# Antibody Fv substitutions against a STAS domain-containing protein

A lone arginine is the only charged residue in this largely helical site on a STAS domain-containing protein from Chloroflexota. All structures here are computed, so every effect on binding is a prediction rather than a measurement.

Target sequence: MNSDFKISSEQVQASVAVTVFHVSGWLDAQSEGQLLETARLAHDEGARYLLIDMSGLDTLTSAGMRALQKVYQMYTPKDEQVKVAHLKLCNAPPQIYNVLGITGFLQNIKMYESLDDAVESFGGE

Starting Fv: VH: QITLKESGPTLVKPTQTLTLTCTFSGFSSSSDDNIISWIRQPPGKALEWLASIITEEIKQNNPSLKSRLTVTKDTSKNQVVLTMTNMDPVDTATYYCARSELVDGEVWGFDVWGQGTLVTVSS VL: DIQMTQSPSSLSTSVGDRVTITCRASQGINNFLAWYQQKPGKAPKLLIYAASSLHSGVASRFSGSGSGTDFTFTISSLQPEDVATYFCQQDRSNPLTFGQGTKLEIK

Folding the sequences together gives this model.
């Protein structure tokens, strides 16, 4: 039985307004829907730059990685003239970082070692 | 018992496109926890990772070759297909498919390999 | 890219001897390192994952240690069937990379 998946959200103002999700527990097929709905609601309310703090994750499955890809697509405008990253990750535990590394996931979605560095990276310069 | 087998041509001319198929069996009904990778070994040289796939949405090519490589998965046929364009004699190697497993955050290497297929690129 | 450098490139020693092979990563990879054995004409065989965890069915004379950038593979008492090439592989980040190998021979 997996741990409860939990999301807490905060807003951080840097060069742009950044929405931060602090996630914990298991990101898998059972929790995918919660992540997607939370991300959709935030986007509907105006969030455009999303940072997922993974420090509390215990497990990431391939279904969880698919969920992160869906969030990436949800936050990435199709007709943006200048390509900028709208979804970034930080603080992945070593086991989670390894899963992302061996799949090539991190080539497309950037990972940071601290929340502060990740937040400061948004918004061009 | 998990098995992987590579199939495809063993001789290719320069500039042609190579298509290799990895047929797998013995996985659980869920394929979400299995990474299938293509890895090659030129004669007498180190192994080189080419590509990995979990799903059509989660896959990656080696950046040094990425414009030449396409990897796809057909779950109905239990197959992963590698396509490599513009073959050159330096691409002569034994091509392997290999599996690694995602298990609850544990780090696992390539624990199942096919026998490999030697592909020679010459005129 | 993370480069993996093995030492020595070849080693000739006697049955019963202790064998030590080292692997260095060009940047930190925690414990995301595997060791393989490859005999001529055969696919690699996984021996050790996560730097020190013995894969199922692998003889206990094989061991691994290290973390970060410096890793060691050991055969406690070399057997005739251990003649092979041994190499490390990092799985911390893509591209996944392999050491160039250490060819192990007897006498």
């Amino acid at each position: 039985m997996n741990s409860d998946f939990k999301i807490s959200s905060e807003q951080v103002q840097a060069s742009v307004a950044v929405t931060v999700f602090h996630v914990s527990g298991w990101l898998d097929a059972q929790s995918e829907g919660q992540l997607l709905e939370t991300a959709r609601l935030a986007h509907d309310e105006g969030a455009r730059y999303l940072l997922i703090d993974m420090s509390g994750l215990d497990t990431l499955t391939s279904a969880g990685m698919r969920a992160l890809q869906k969030v990436y697509q949800m936050y990435t405008p199709k007709d943006e003239q200048v390509k900028v990253a709208h979804l970034k990750l930080c603080n992945a535990p070593p086991q989670i970082y390894n899963v992302l590394g061996i799949t090539g996931f991190l080539q497309n979605i950037k990972m940071y070692e601290s929340l502060d560095d990740a937040v400061e990276s948004f918004g061009g310069e | 018992q998990i098995t992987l087998k590579e199939s495809g041509p063993t001789l290719v001319k320069p500039t042609q496109t190579l298509t290799l198929t990895c047929t797998f069996s013995g996985f659980s009904s869920s394929s979400d926890d299995n990474i299938i990778s293509w890895i090659r070994q030129p004669p007498g040289k180190a192994l080189e990772w080419l590509a990995s796939i979990i799903t059509e949405e989660i896959k990656q090519n080696n950046p040094s070759l990425k414009s030449r490589l396409t990897v796809t998965k057909d779950t109905s046929k239990n197959q992963v297909v590698l396509t490599m364009t513009n073959m050159d004699p330096v691409d002569t190697a034994t091509y392997y498919c290999a599996r690694s497993e995602l298990v609850d955050g544990e780090v696992w290497g390539f624990d199942v390999w096919g026998q490999g297929t030697l592909v020679t690129v010459s005129s | 890219d993370i480069q993996m450098t093995q030492s020595p490139s070849s080693l000739s020693t006697s049955v019963g001897d202790r064998v030590t092979i080292t692997c260095r990563a060009s940047q930190g990879i925690n414990n995301f390192l595997a060791w393989y054995q490859q005999k001529p004409g055969k696919a690699p065989k996984l021996l050790i994952y996560a730097a020190s965890s013995l894969h199922s069915g692998v003889a206990s004379r094989f061991s691994g240690s290290g973390s970060g950038t410096d890793f060691t593979f050991t055969i406690s008492s070399l057997q005739p069937e251990d003649v092979a090439t041994y190499f490390c592989q990092q799985d911390r980040s893509n591209p996944l990379t392999f050491g160039q190998g250490t060819k192990l021979e007897i006498k």

Numbering is sequential along each chain. Each design is built on, and compared with, the baseline, meaning the best design so far.

## Light-chain Asn94 to Tyr

Changing light-chain Asn94 to Tyr, in CDR-L3, is predicted to weaken binding. Neither this design nor the starting Fv is placed reliably on the target, so contacts cannot explain why.

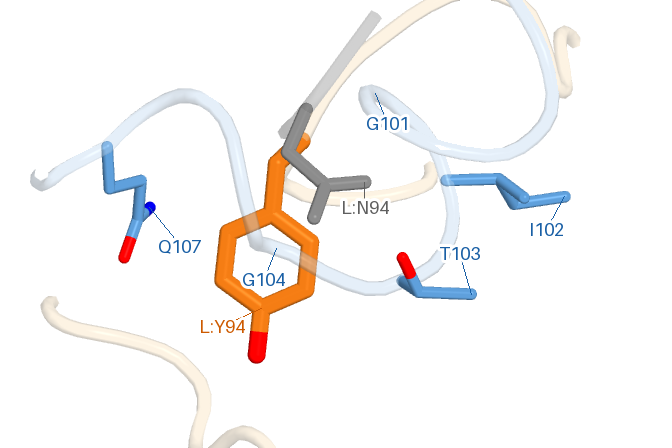
Light-chain Asn94 (gray) to Tyr (orange), with target residues including Gly101, Ile102 and Gln107 in blue. In every panel, a dashed line is a polar contact in that particular model; the text goes by what most predictions agree on, which may be fewer bonds.

## Heavy-chain Asp104 to Leu

Heavy-chain Asp104 to Leu, in CDR-H3, lowers predicted affinity. A hydrophobic side chain replaces an acid, but both poses are too uncertain to interpret.

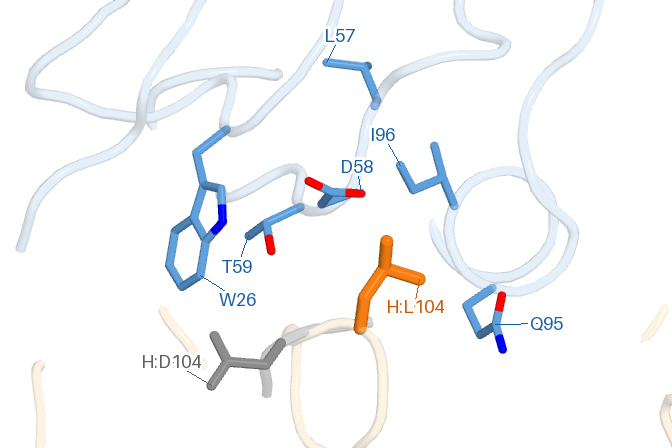
Heavy-chain Asp104 to Leu, with target Trp26, Thr59 and Gln95.

## Heavy-chain Ile35 to Arg

With heavy-chain Ile35 to Arg, predicted affinity is lower. The substitution adds a long, charged side chain to CDR-H1, with no trustworthy pose to show its effect. The starting Fv remains the baseline.

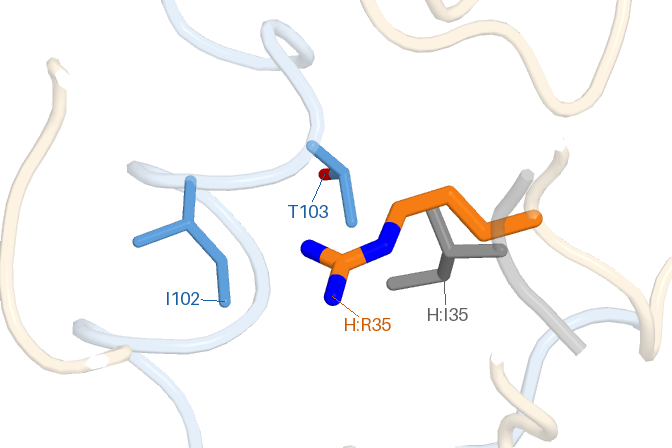
Heavy-chain Ile35 to Arg, with target Ile102 and Thr103.

## Heavy-chain Gln60 to Val

Heavy-chain Gln60 to Val is predicted to strengthen binding. The Fv now takes a well-defined pose, with this CDR-H2 valine resting against target Thr103 and Gly104. A compact nonpolar side chain plausibly suits the threonine methyl and exposed glycine backbone, although the glutamine's contacts are unknown. This design becomes the baseline.

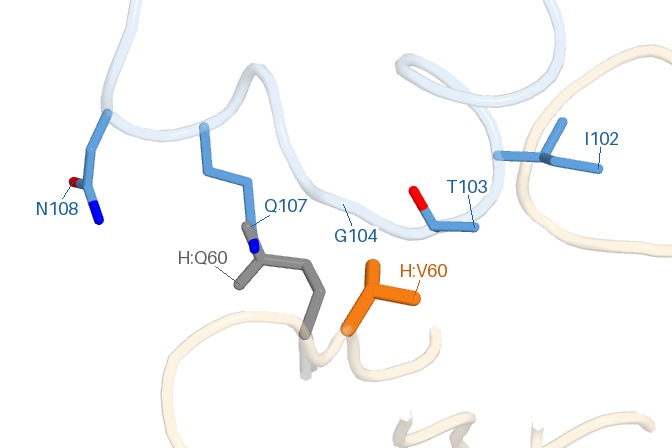
Heavy-chain Gln60 to Val, with target Thr103, Gly104 and Gln107.

## Heavy-chain Leu102 to Arg

Predicted affinity is far lower for heavy-chain Leu102 to Arg. The CDR-H3 leucine lies against target Thr61, Ser62 and Val99, whereas the arginine design cannot be placed reliably. This uncharged patch probably accommodates a long cation poorly, and leucine stays.

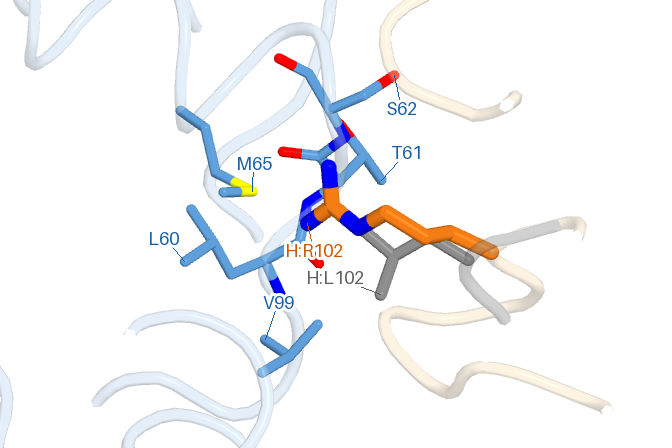
Heavy-chain Leu102 to Arg, overlaid on the baseline pose, with target Thr61, Ser62 and Val99.

## Light-chain Asn94 to Phe

Light-chain Asn94 to Phe is predicted to weaken binding greatly. The baseline asparagine sits against target Ile102 and hydrogen-bonds to its backbone. A phenyl ring cannot make that bond, and the pose becomes uncertain.

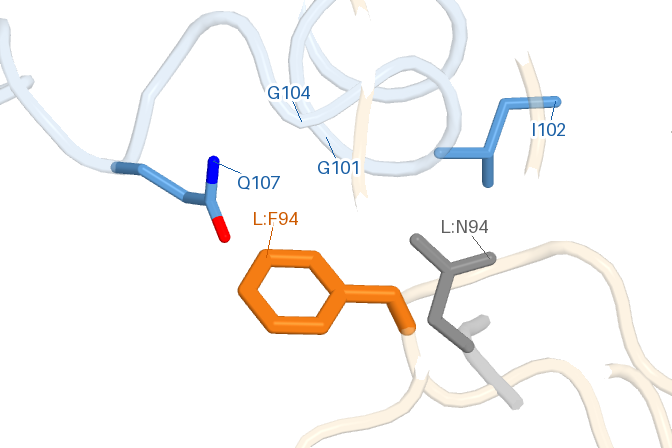
Light-chain Asn94 to Phe, with target Gly101, Ile102 and Gln107.

## Light-chain Asn94 to Tyr, with heavy-chain Val60

On the current baseline, light-chain Asn94 to Tyr gives much lower predicted affinity. The asparagine's bond to target Ile102 is removed, and no dependable pose remains. Tyrosine can donate a hydrogen bond, so ring bulk is the likelier problem shared by both aromatics.

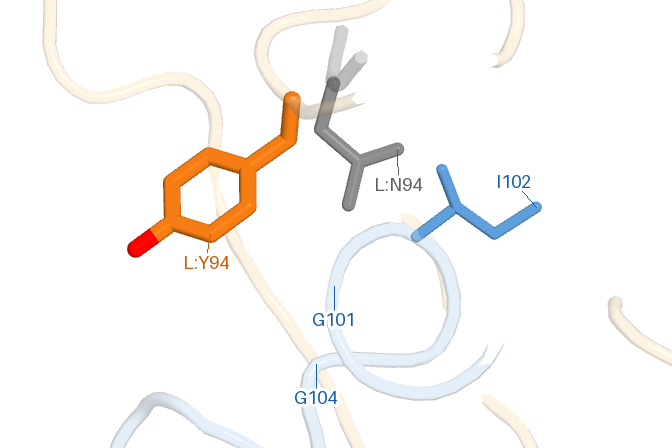
Light-chain Asn94 to Tyr, with target Gly101, Ile102 and Gly104.

## Light-chain Asn94 to Gln

Light-chain Asn94 to Gln leaves predicted affinity about the same. The longer amide gives up the contacts with target Ile102 and only grazes Gly101, Gly104 and Gln107. Heavy-chain Lys59 also loses its backbone hydrogen bond to target Gln107.

The contacts do not explain why these losses cost so little, but the result suggests that the aromatics suffer more from their shape than from a missing bond. The baseline keeps asparagine.

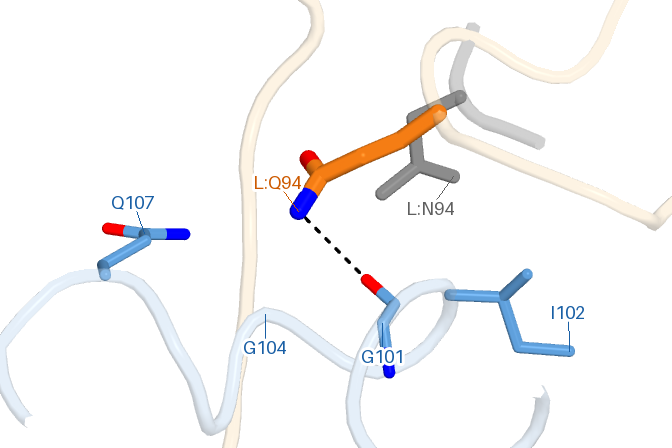
Light-chain Asn94 to Gln, with target Gly101, Ile102, Gly104 and Gln107.

## Light-chain Asp91 to Asn

Predicted affinity is higher with light-chain Asp91 to Asn. The CDR-L3 aspartate only brushes target Asn98 and Ile102, while the asparagine hydrogen-bonds through its own backbone to target Asn98. Since the side chains are similar in size, removing the negative charge may let the loop settle against this neutral surface. The substitution is carried forward.

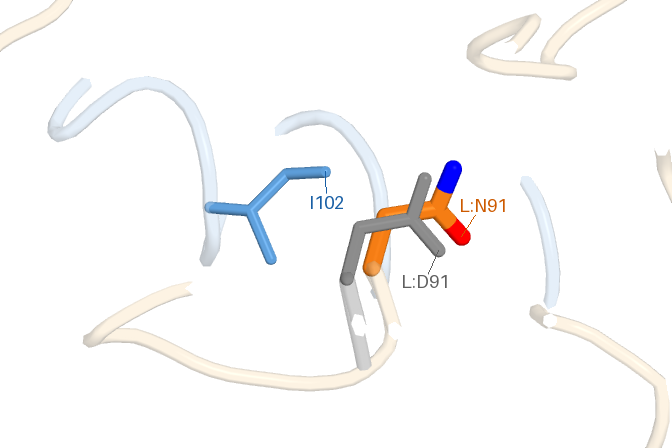
Light-chain Asp91 to Asn, with target Ile102.

## Heavy-chain Ile58 to Phe

Heavy-chain Ile58 to Phe is predicted to weaken binding. The CDR-H2 isoleucine nestles against target Met65, Thr103 and Phe105, and the ring trades Thr103 for Arg66.

Elsewhere, heavy-chain Asp32 gains packing against target Ser62 and light-chain Asn94 bonds to the target Gly101 backbone, but heavy-chain Lys59 loses its bond to target Gln107. The larger side chain may shift the loop out of its fit, and isoleucine stays.

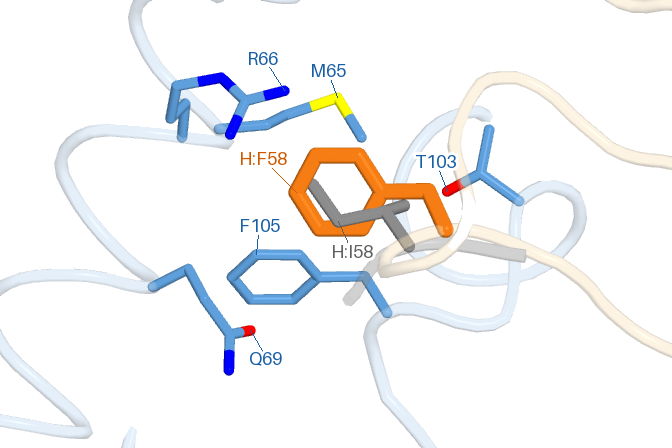
Heavy-chain Ile58 to Phe, with target Met65, Arg66, Thr103 and Phe105.

## Heavy-chain Asp32 to Ser

Changing heavy-chain Asp32 to Ser lowers predicted affinity. This CDR-H1 position keeps its backbone hydrogen bond to target Ser62 but loses a salt bridge to Arg66, the site's lone arginine. New packing of heavy-chain Thr55 against that arginine apparently does not make up for the charge pair, so aspartate is retained.

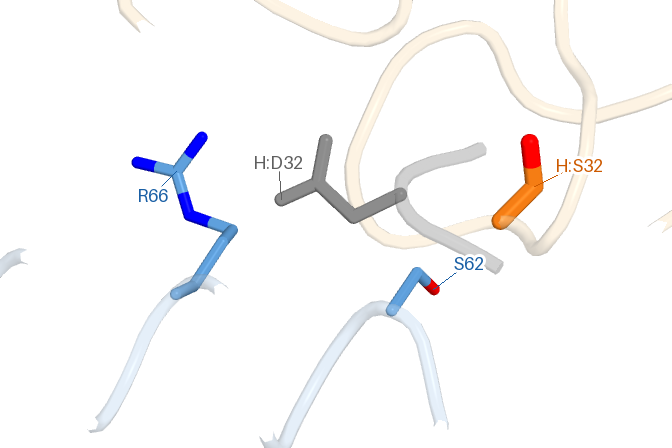
Heavy-chain Asp32 to Ser, with target Ser62 and Arg66.

## Light-chain Asn91 to Arg

Predicted affinity is essentially unchanged by light-chain Asn91 to Arg. Both residues bond to target Asn98 through their backbone, consistent with the absence of an acid mattering more here than side-chain size. Asparagine remains in the baseline.

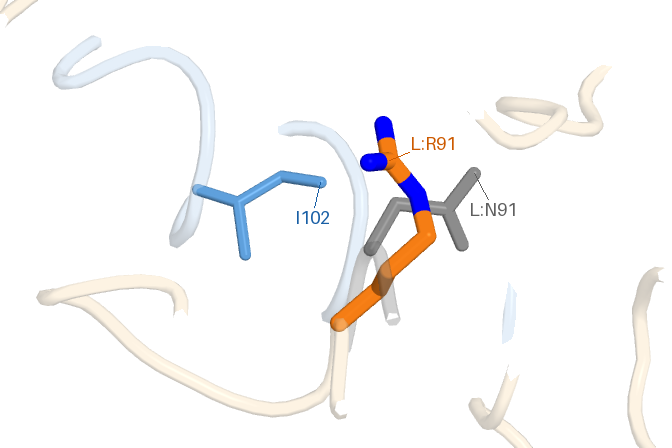
Light-chain Asn91 to Arg, with target Ile102.

## Heavy-chain Asp104 to Gln

Heavy-chain Asp104 to Gln is predicted to weaken binding. Aspartate makes only glancing contact with target Thr59, and glutamine skims both Thr59 and Trp26. Such marginal contacts do not explain the preference for aspartate, which stays.

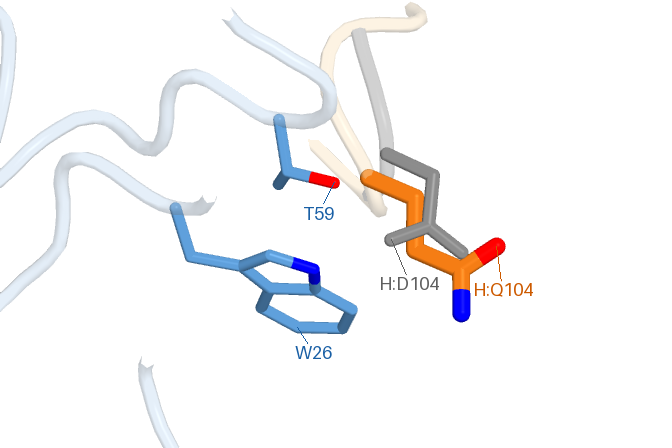
Heavy-chain Asp104 to Gln, with target Trp26 and Thr59.

## Heavy-chain Ile54 to Gln

With heavy-chain Ile54 to Gln, predicted affinity is higher. This CDR-H2 position switches its packing from target Thr103 to Met65. Heavy-chain Ile58, Val60 and Trp108 gain contacts with target Gln69, Gln107 and Gln95, respectively, while heavy-chain Asp32 loses its backbone bond to target Ser62. The unbranched side chain may let the Fv seat more snugly across the site, and the substitution is kept.

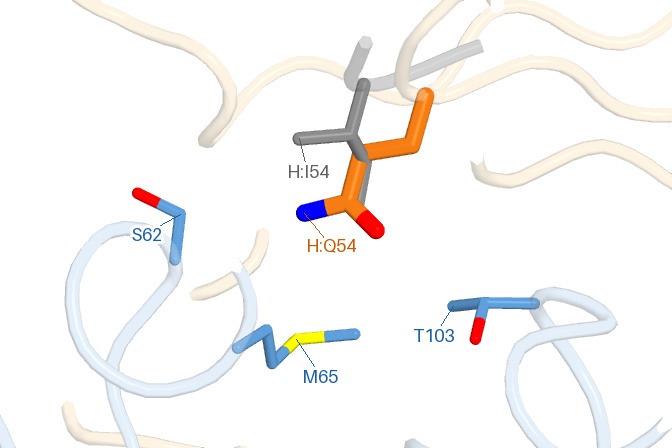
Heavy-chain Ile54 to Gln, with target Ser62, Met65 and Thr103.

## The combined substitutions

The best design overall combines heavy-chain Gln60 to Val, light-chain Asp91 to Asn and heavy-chain Ile54 to Gln. Its predicted affinity is far higher than that of the starting Fv, and its interface is modeled with confidence.

Final Fv: VH: QITLKESGPTLVKPTQTLTLTCTFSGFSSSSDDNIISWIRQPPGKALEWLASIQTEEIKVNNPSLKSRLTVTKDTSKNQVVLTMTNMDPVDTATYYCARSELVDGEVWGFDVWGQGTLVTVSS VL: DIQMTQSPSSLSTSVGDRVTITCRASQGINNFLAWYQQKPGKAPKLLIYAASSLHSGVASRFSGSGSGTDFTFTISSLQPEDVATYFCQQNRSNPLTFGQGTKLEIK

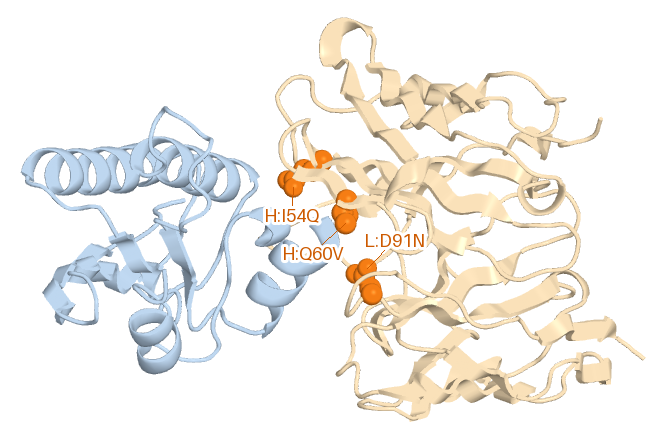
The whole final complex, with the target pale blue, the Fv pale orange and side chains that differ from the start as orange spheres.

## What this target wants from a binder

The predictions favor aliphatic side chains on the target's uncharged patches: heavy-chain Ile58 against Met65, Thr103 and Phe105, heavy-chain Val60 against Thr103 and Gly104, and heavy-chain Leu102 against Thr61 and Val99. At heavy-chain position 54, however, glutamine outranks isoleucine. Heavy-chain Val107 and light-chain Leu96 cover target Ile102, while heavy-chain Trp108 and light-chain Phe32 meet target Gln95, though no substitution tests these four.

Among polar residues, the models prefer an acid at heavy-chain position 32 for target Arg66, asparagine or arginine at light-chain position 91 by target Asn98, and an amide at light-chain position 94.

They disfavor aromatic rings at light-chain position 94 and heavy-chain position 58, aspartate at light-chain position 91, and arginine at heavy-chain position 102. With less structural support, they also argue against arginine at heavy-chain position 35 and against replacing heavy-chain Asp104 with leucine or glutamine.